The surface covered by the binder ran from a helix bearing acidic and hydrophobic side chains, across neighbouring loops, to a lysine-rich strand. It belonged to a bacterial YchJ-like middle NTF2-like domain-containing protein, and the binder was a nanobody. All structures and binding changes here were computed, not observed.

Target sequence: MRSRYSAYALNKANYIIDTTHKESPHYLKNKSEWKKEILVFCKSTQFQNLEIIDESVPSKTATVTFIASLLQNGHDITFTEKSTFKKLGEKWLYVSGTKKDGIHFDL

Starting nanobody: QVQLVESGGGLVQAGDSLTLSCAASGRTPILFSMGWFRQHPGKEREFVASIRLISGATYYADSVKGRFTISRDDVKNMVYLQMNSLKPEDTAVYYCAASVLLNPILSESDVKYWGQGTQVTVSS

Numbering ran sequentially along each chain, without an antibody scheme. Each round made substitutions in the incumbent, the best nanobody so far.

Round one put proline in place of Thr28, serine in place of both Phe32 and Ala57, and threonine in place of Val100. The variant was predicted to associate less readily than the incumbent. In the first binding loop, CDR1, position 32 lost the target's helical Val40 and Phe41, and position 28 lost target Asn73. In CDR2, Ser57 only grazed target Leu28, while Thr100 in CDR3 kept target Ile77. Reduced packing was the likely cost.

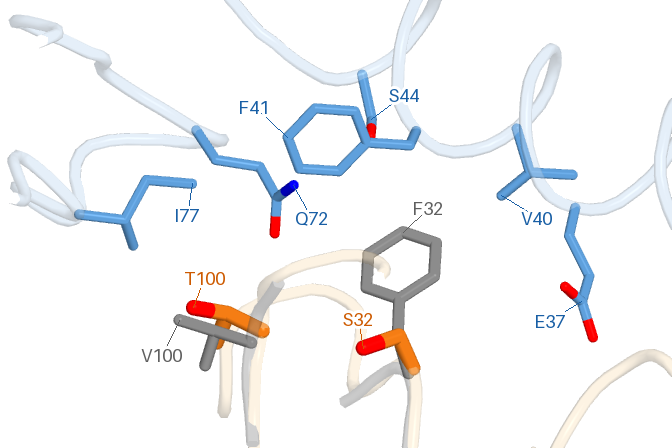
Threonine in place of Val100 and serine in place of Phe32 near target Phe41 and Ile77, with old side chains gray, new ones orange and target residues blue. Throughout, dashed lines are the polar contacts of just the one model drawn; the discussion ignores those that don't recur across predictions.

Round two tried valine in place of Phe32 and leucine in place of Ile54. The computed effect on binding was negative. Valine apparently could not reach the helical patch that the aromatic ring had covered, and Leu54 in CDR2 kept target Glu37 and Val40 but lost Lys36.

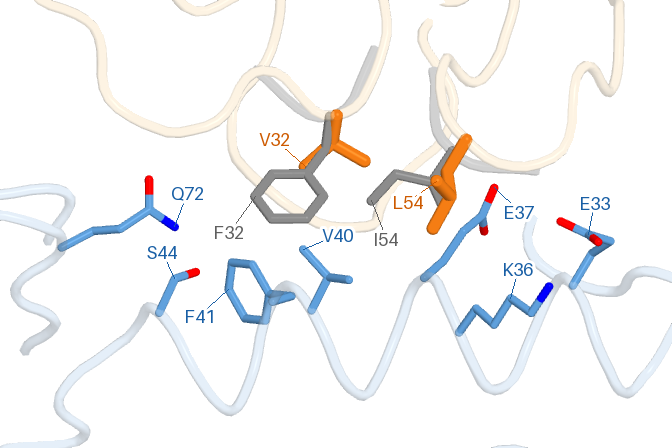
Leucine in place of Ile54 and valine in place of Phe32, near target Lys36, Val40 and Phe41.

Round three brought arginine in place of Ile30, aspartate in place of Tyr59, isoleucine in place of Val100 and methionine in place of Leu101. The modelled variant engaged the target less strongly. The short Asp59 dropped a CDR2 hydrogen bond to the backbone of target Pro25, and Met101 lost target Lys99. Either might have mattered, since positions 30 and 100 kept their partners.

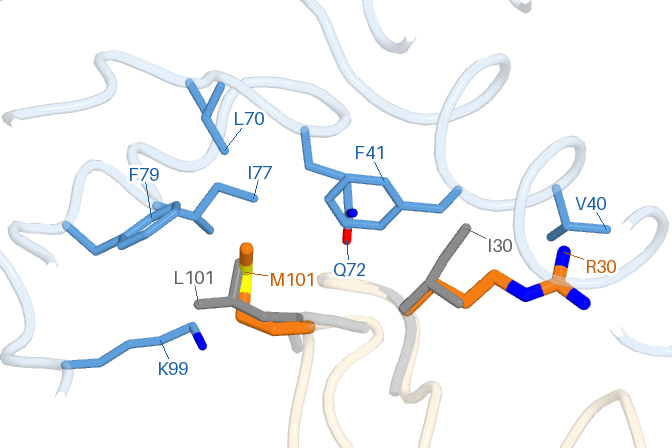
Methionine in place of Leu101 and arginine in place of Ile30, near target Phe41, Gln72 and Phe79.

Round four put lysine in place of Pro29 and serine in place of Leu101. According to the prediction, this bound far worse. Lys29 abandoned target His75 and Ile77. Ser101 hydrogen-bonded to target Lys99, probably poor compensation for leucine's hydrophobic contact with target Phe41 and Phe79.

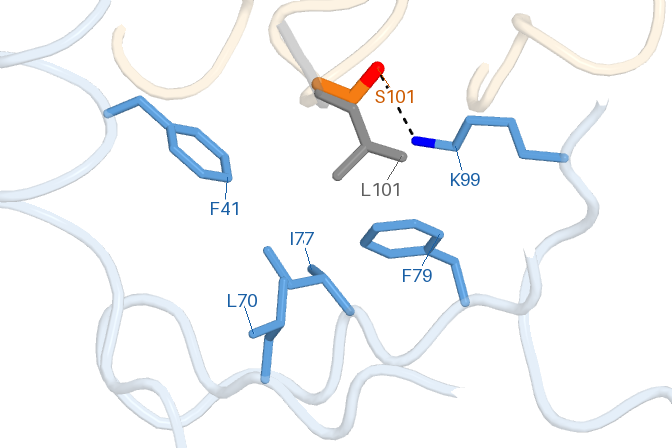
Serine in place of Leu101, near target Phe41, Phe79 and Lys99.

With serine in place of Thr28 in round five, predicted binding stayed about level. Serine retained a hydroxyl and the same target neighbours, Asn73 and His75, now with hydrogen bonds that brought no evident benefit. The starting design remained the incumbent.

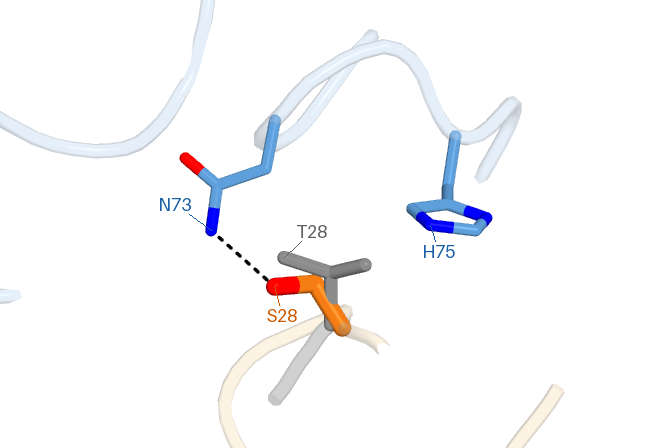
Serine in place of Thr28, near target Asn73 and His75.

Round six tried alanine in place of Ser55 and tryptophan in place of Leu101. The variant was expected to associate more readily and became the incumbent. Trp101 left target Phe41 but kept Phe79 and Lys99, reached Asp101 and hydrogen-bonded to the Ile77 backbone. In CDR2, Ala55 traded a hydrogen bond to target Glu37 for packing. Tryptophan's broad ring and hydrogen-bond donor plausibly suited this partly polar site, though neither substitution was tested alone.

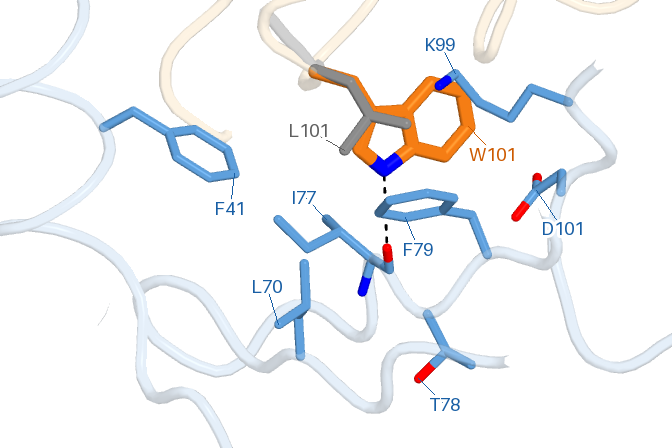
Tryptophan in place of Leu101, near target Ile77, Phe79 and Lys99.

Round seven combined glutamine in place of Pro29, aspartate in place of Phe32, and tyrosine in place of both Trp101 and Lys112. The predicted effect was strongly negative. No reliable binding arrangement emerged, so the new contacts were unknown. Placing a charge by target Val40 and Phe41, and removing Lys112's salt bridge to target Asp101, were possible causes.

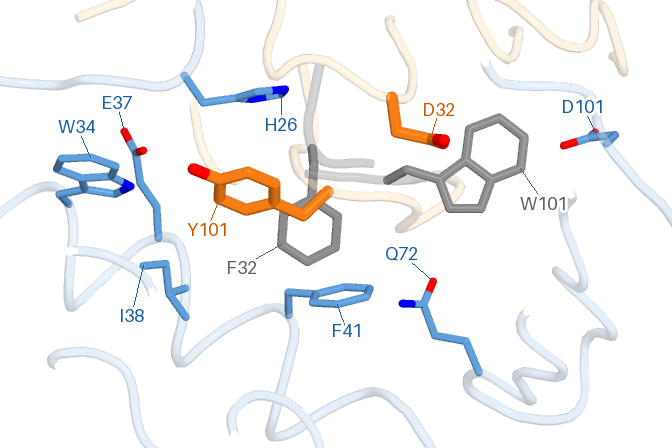
Tyrosine in place of Trp101 and aspartate in place of Phe32, with target Glu37, Phe41 and Asp101.

Round eight put asparagine in place of Arg52 and valine in place of Leu102. As modelled, the variant engaged the target less strongly. From CDR2, Arg52 had formed a salt bridge with target Glu37 and hydrogen bonds to the Pro25 and His26 backbones. The shorter, neutral asparagine made none of these. Val102 kept leucine's partners, so suspicion fell on position 52.

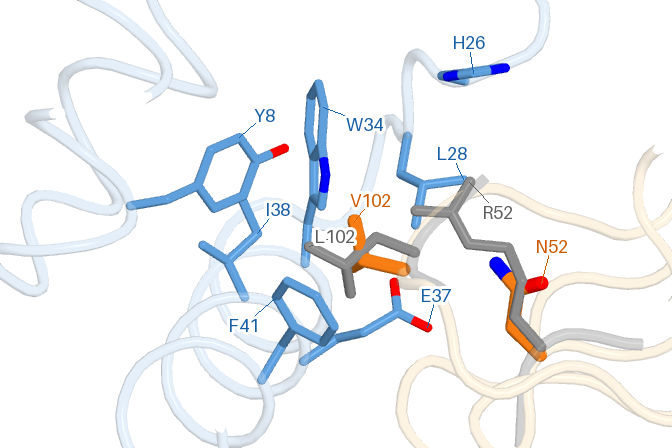
Valine in place of Leu102 and asparagine in place of Arg52, near target Tyr8, His26 and Glu37.

Round nine tried leucine in place of Phe32 and phenylalanine in place of Arg52. The prediction had this binding far worse. Leu32 held target Phe41 but not Val40. Phe52 lay against target Leu28 and Glu37 without arginine's polar bonds, suggesting that bulk could not replace them.

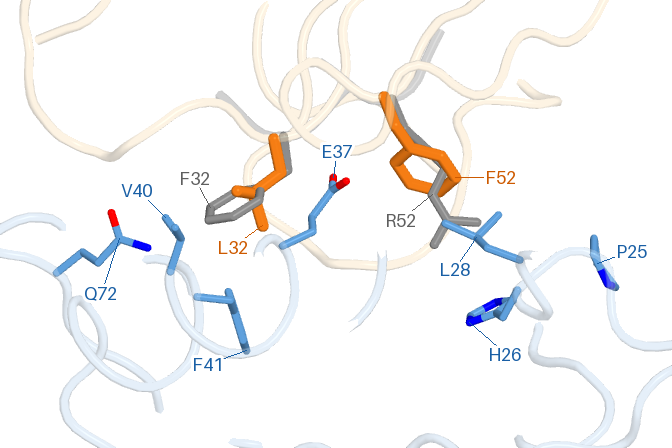
Phenylalanine in place of Arg52 and leucine in place of Phe32, near target Leu28, Glu37 and Phe41.

With glycine in place of Ser109 in round ten, computed binding went up, and the substitution was kept. This CDR3 position lost its hydrogen bond to the backbone of target Lys99 and merely brushed that strand. The contacts did not explain the gain, although glycine's flexibility might have relaxed the loop.

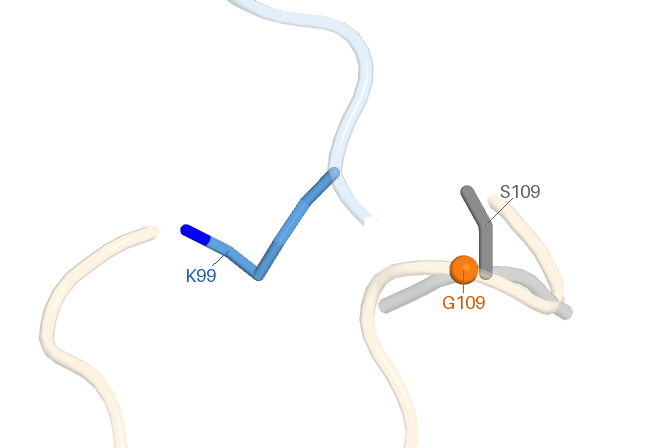
Glycine in place of Ser109, near target Lys99.

Round eleven brought proline in place of Ile30, phenylalanine in place of Leu102, alanine in place of Pro104 and valine in place of Leu106. The variant was predicted to associate far less readily. Pro30 lost the backbone hydrogen bond to target Gln72, perhaps because proline lacks an amide hydrogen. Phe102 lost target Glu37, and Ala104 exchanged packing for a backbone hydrogen bond to target His26. No single cause was isolated.

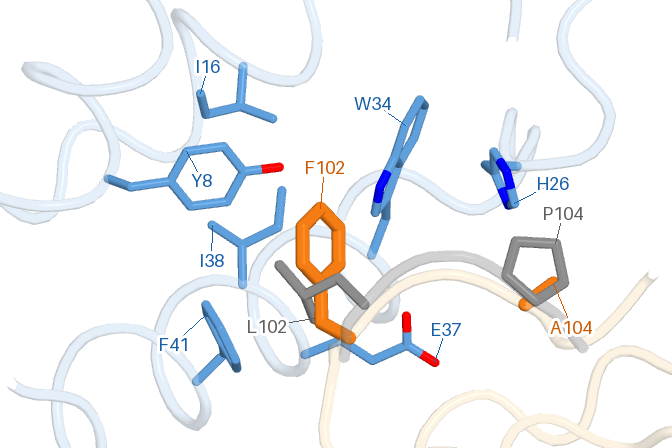
Phenylalanine in place of Leu102 and alanine in place of Pro104, near target Tyr8, His26 and Phe41.

Round twelve paired serine in place of Thr28 with glutamine in place of Ser107. The computed effect was roughly neutral, and the incumbent stood. Ser28 preserved a hydrogen bond to target His75. In CDR3, the longer Gln107 added one to the backbone of target Gly97, with no apparent reward.

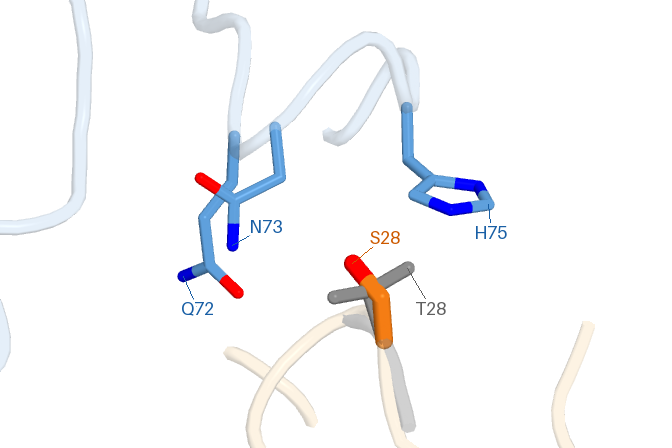
Serine in place of Thr28, with target Gln72, Asn73 and His75.

Round thirteen put asparagine in place of both Ile30 and Lys112, arginine in place of Ala55 and isoleucine in place of Leu106. The variant was expected to engage the target far less strongly. Its placement was too uncertain to interpret, but the incumbent had used Ile30 against target Gln72, the compact Ala55 against target Glu33, and Lys112's charge against target Asp101.

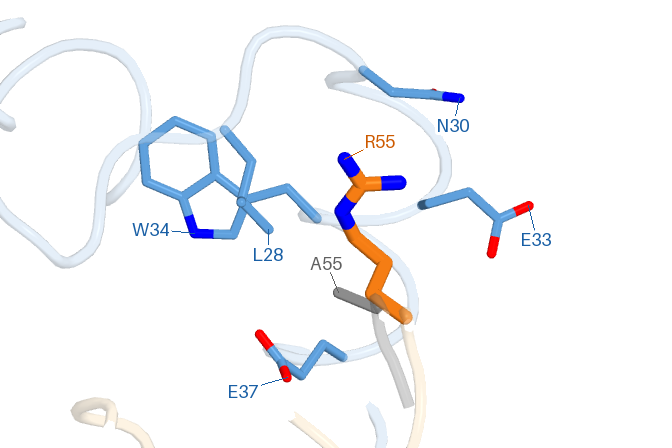
Arginine in place of Ala55, with target Glu33 and Glu37.

Round fourteen combined serine in place of Thr28, tyrosine in place of Ser33, alanine in place of Pro104 and glutamine in place of Ser107. According to the prediction, it bound better, and all four were carried forward. Tyr33 and Ala104 only skimmed target His26, and Gln107 again bonded to target Gly97. Nearby, binder Asn103 gained target Tyr8 and Tyr94, and binder Leu102 gained a backbone hydrogen bond to target Lys99. Because the substitutions at 28 and 107 had been neutral together, the gain probably required Tyr33, Ala104 or both, perhaps by letting CDR3 resettle.

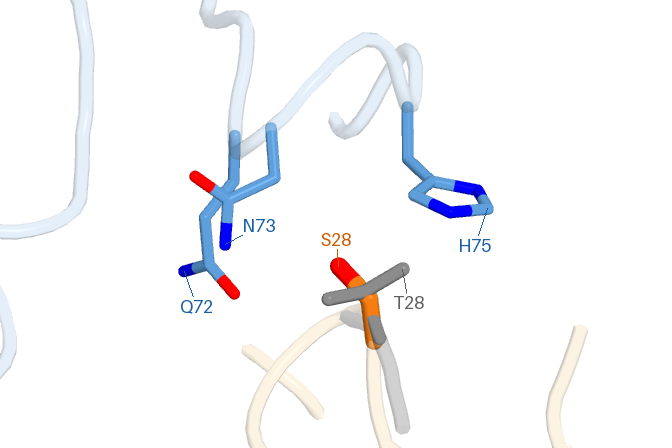
Serine in place of Thr28, beside target Asn73 and His75.

Round fifteen put threonine in place of Ser28, serine in place of Tyr33, leucine in place of Trp101 and arginine in place of Gln107. Predicted binding fell sharply. Leu101 regained target Phe41 but surrendered Ile77 and Asp101, while Arg107 lost the bond to target Gly97. Binder Asn103 also left target Tyr8 and Tyr94. This supported a role for tryptophan without isolating it.

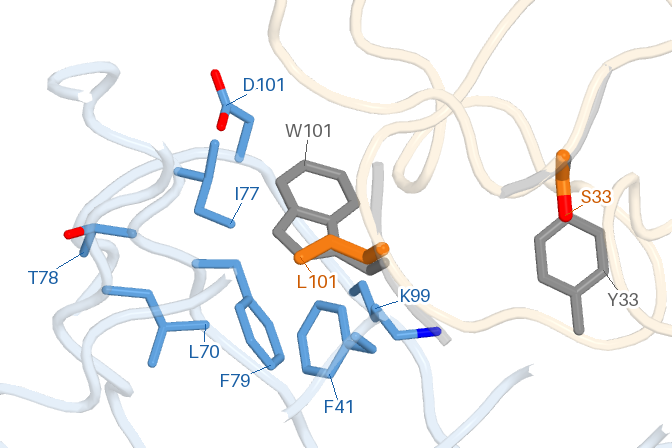
Leucine in place of Trp101 and serine in place of Tyr33, with target Phe41, Ile77 and Phe79.

Round sixteen tried aspartate in place of Gly109. The modelled variant associated less readily. Aspartate made a salt bridge to target Lys100, but binder Asp110 and Leu102 lost their bonds to target Lys99, and binder Asn103 its bond to target Tyr8. Both serine and aspartate thus bonded directly yet trailed glycine, suggesting that loop shape mattered more here.

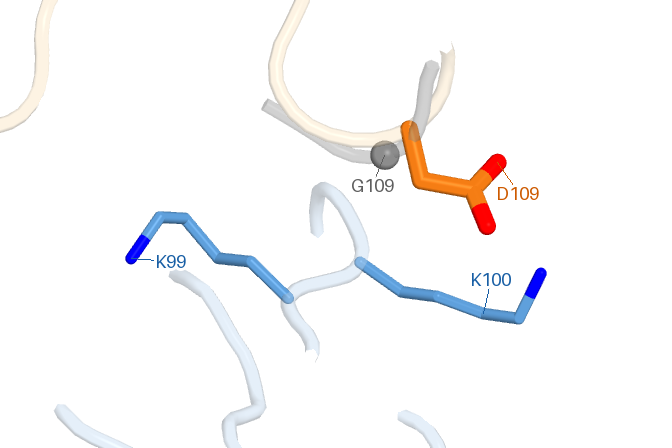
Aspartate in place of Gly109, near target Lys99 and Lys100.

Round seventeen put histidine in place of both Ile105 and Lys112. The computed effect was strongly negative. Position 105 in CDR3 shifted from target Pro25 and His26 to Ser96 and Gly97. His112, shorter than lysine and usually uncharged, hydrogen-bonded to target Asp101 but lost the salt bridge and a bond to the target's Asp76 backbone. Either change could have loosened the loop.

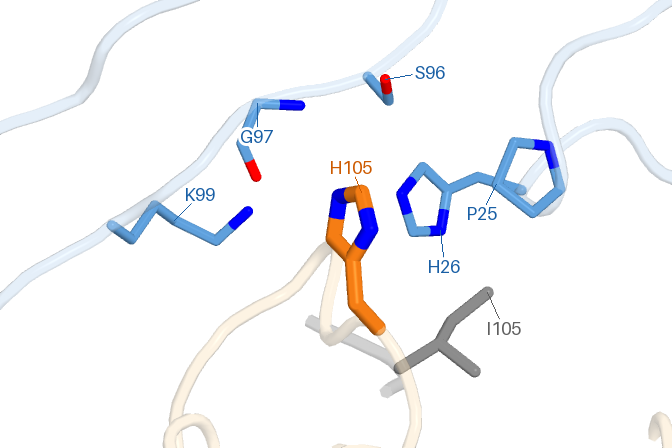
Histidine in place of Ile105, near target Pro25, His26 and Gly97.

Round eighteen brought leucine in place of Val100, isoleucine in place of Leu102, glycine in place of Asn103 and glutamate in place of Asp110. The variant was predicted to engage the target far less strongly. Positions 102, 103 and 110 all lost bonds to target Lys99, and glycine had no side chain to offer target Tyr8 and Tyr94. Leu100 kept target Ile77, so the broken polar network seemed the likelier cause.

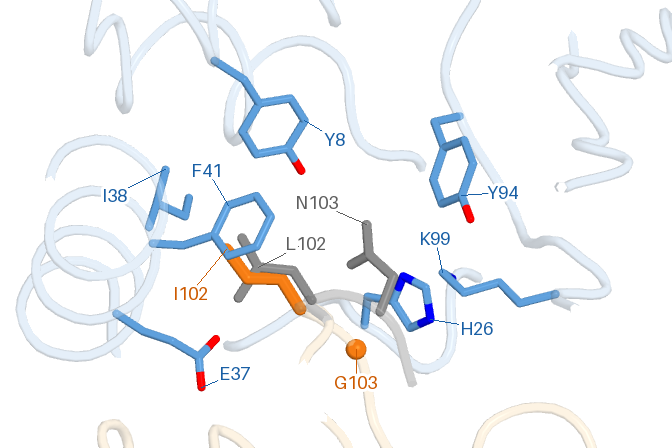
Isoleucine in place of Leu102 and glycine in place of Asn103, near target Tyr8, Tyr94 and Lys99.

The best design came from round fourteen and was predicted to bind far better than the start, with a confidently modelled interface. Its new residues were Ser28, Tyr33, Ala55, Trp101, Ala104, Gln107 and Gly109.

Final nanobody: QVQLVESGGGLVQAGDSLTLSCAASGRSPILFYMGWFRQHPGKEREFVASIRLIAGATYYADSVKGRFTISRDDVKNMVYLQMNSLKPEDTAVYYCAASVWLNAILQEGDVKYWGQGTQVTVSS

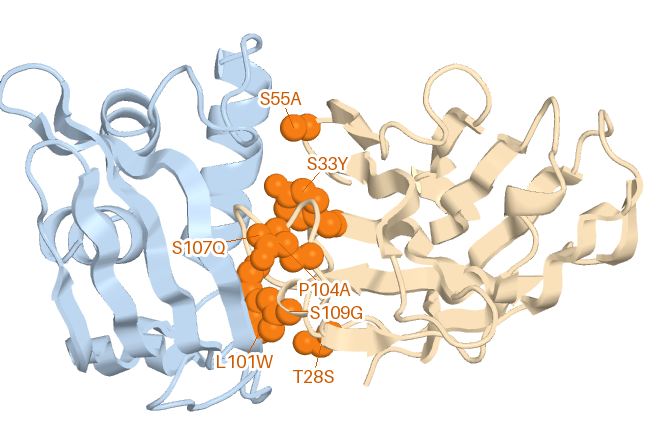
The whole final complex, target pale blue and binder pale orange, with side chains differing from the start as orange spheres.

The predictions favored a binder with hydrophobic contacts flanked by well-placed polar ones, though most evidence came from grouped substitutions. Against the target helix, that meant aromatic Phe32, aliphatic Ile54 and Leu102, and a long, positive Arg52 for target Glu37. Along the target's Gln72 to Ile77 loop, it meant nonpolar Pro29 and Ile30, with either serine or threonine at 28. In CDR3, they favored a broad Trp101 over target Phe79, a hydrogen-bonding Asn103, a hydrophobic Ile105 and glycine at 109, with Asp110 and Lys112 pairing with target Lys99 and Asp101. They disfavored variants that shrank binder positions 32 or 101, removed the charge at 52 or 112, or gained a salt bridge at the expense of the bonds around target Lys99.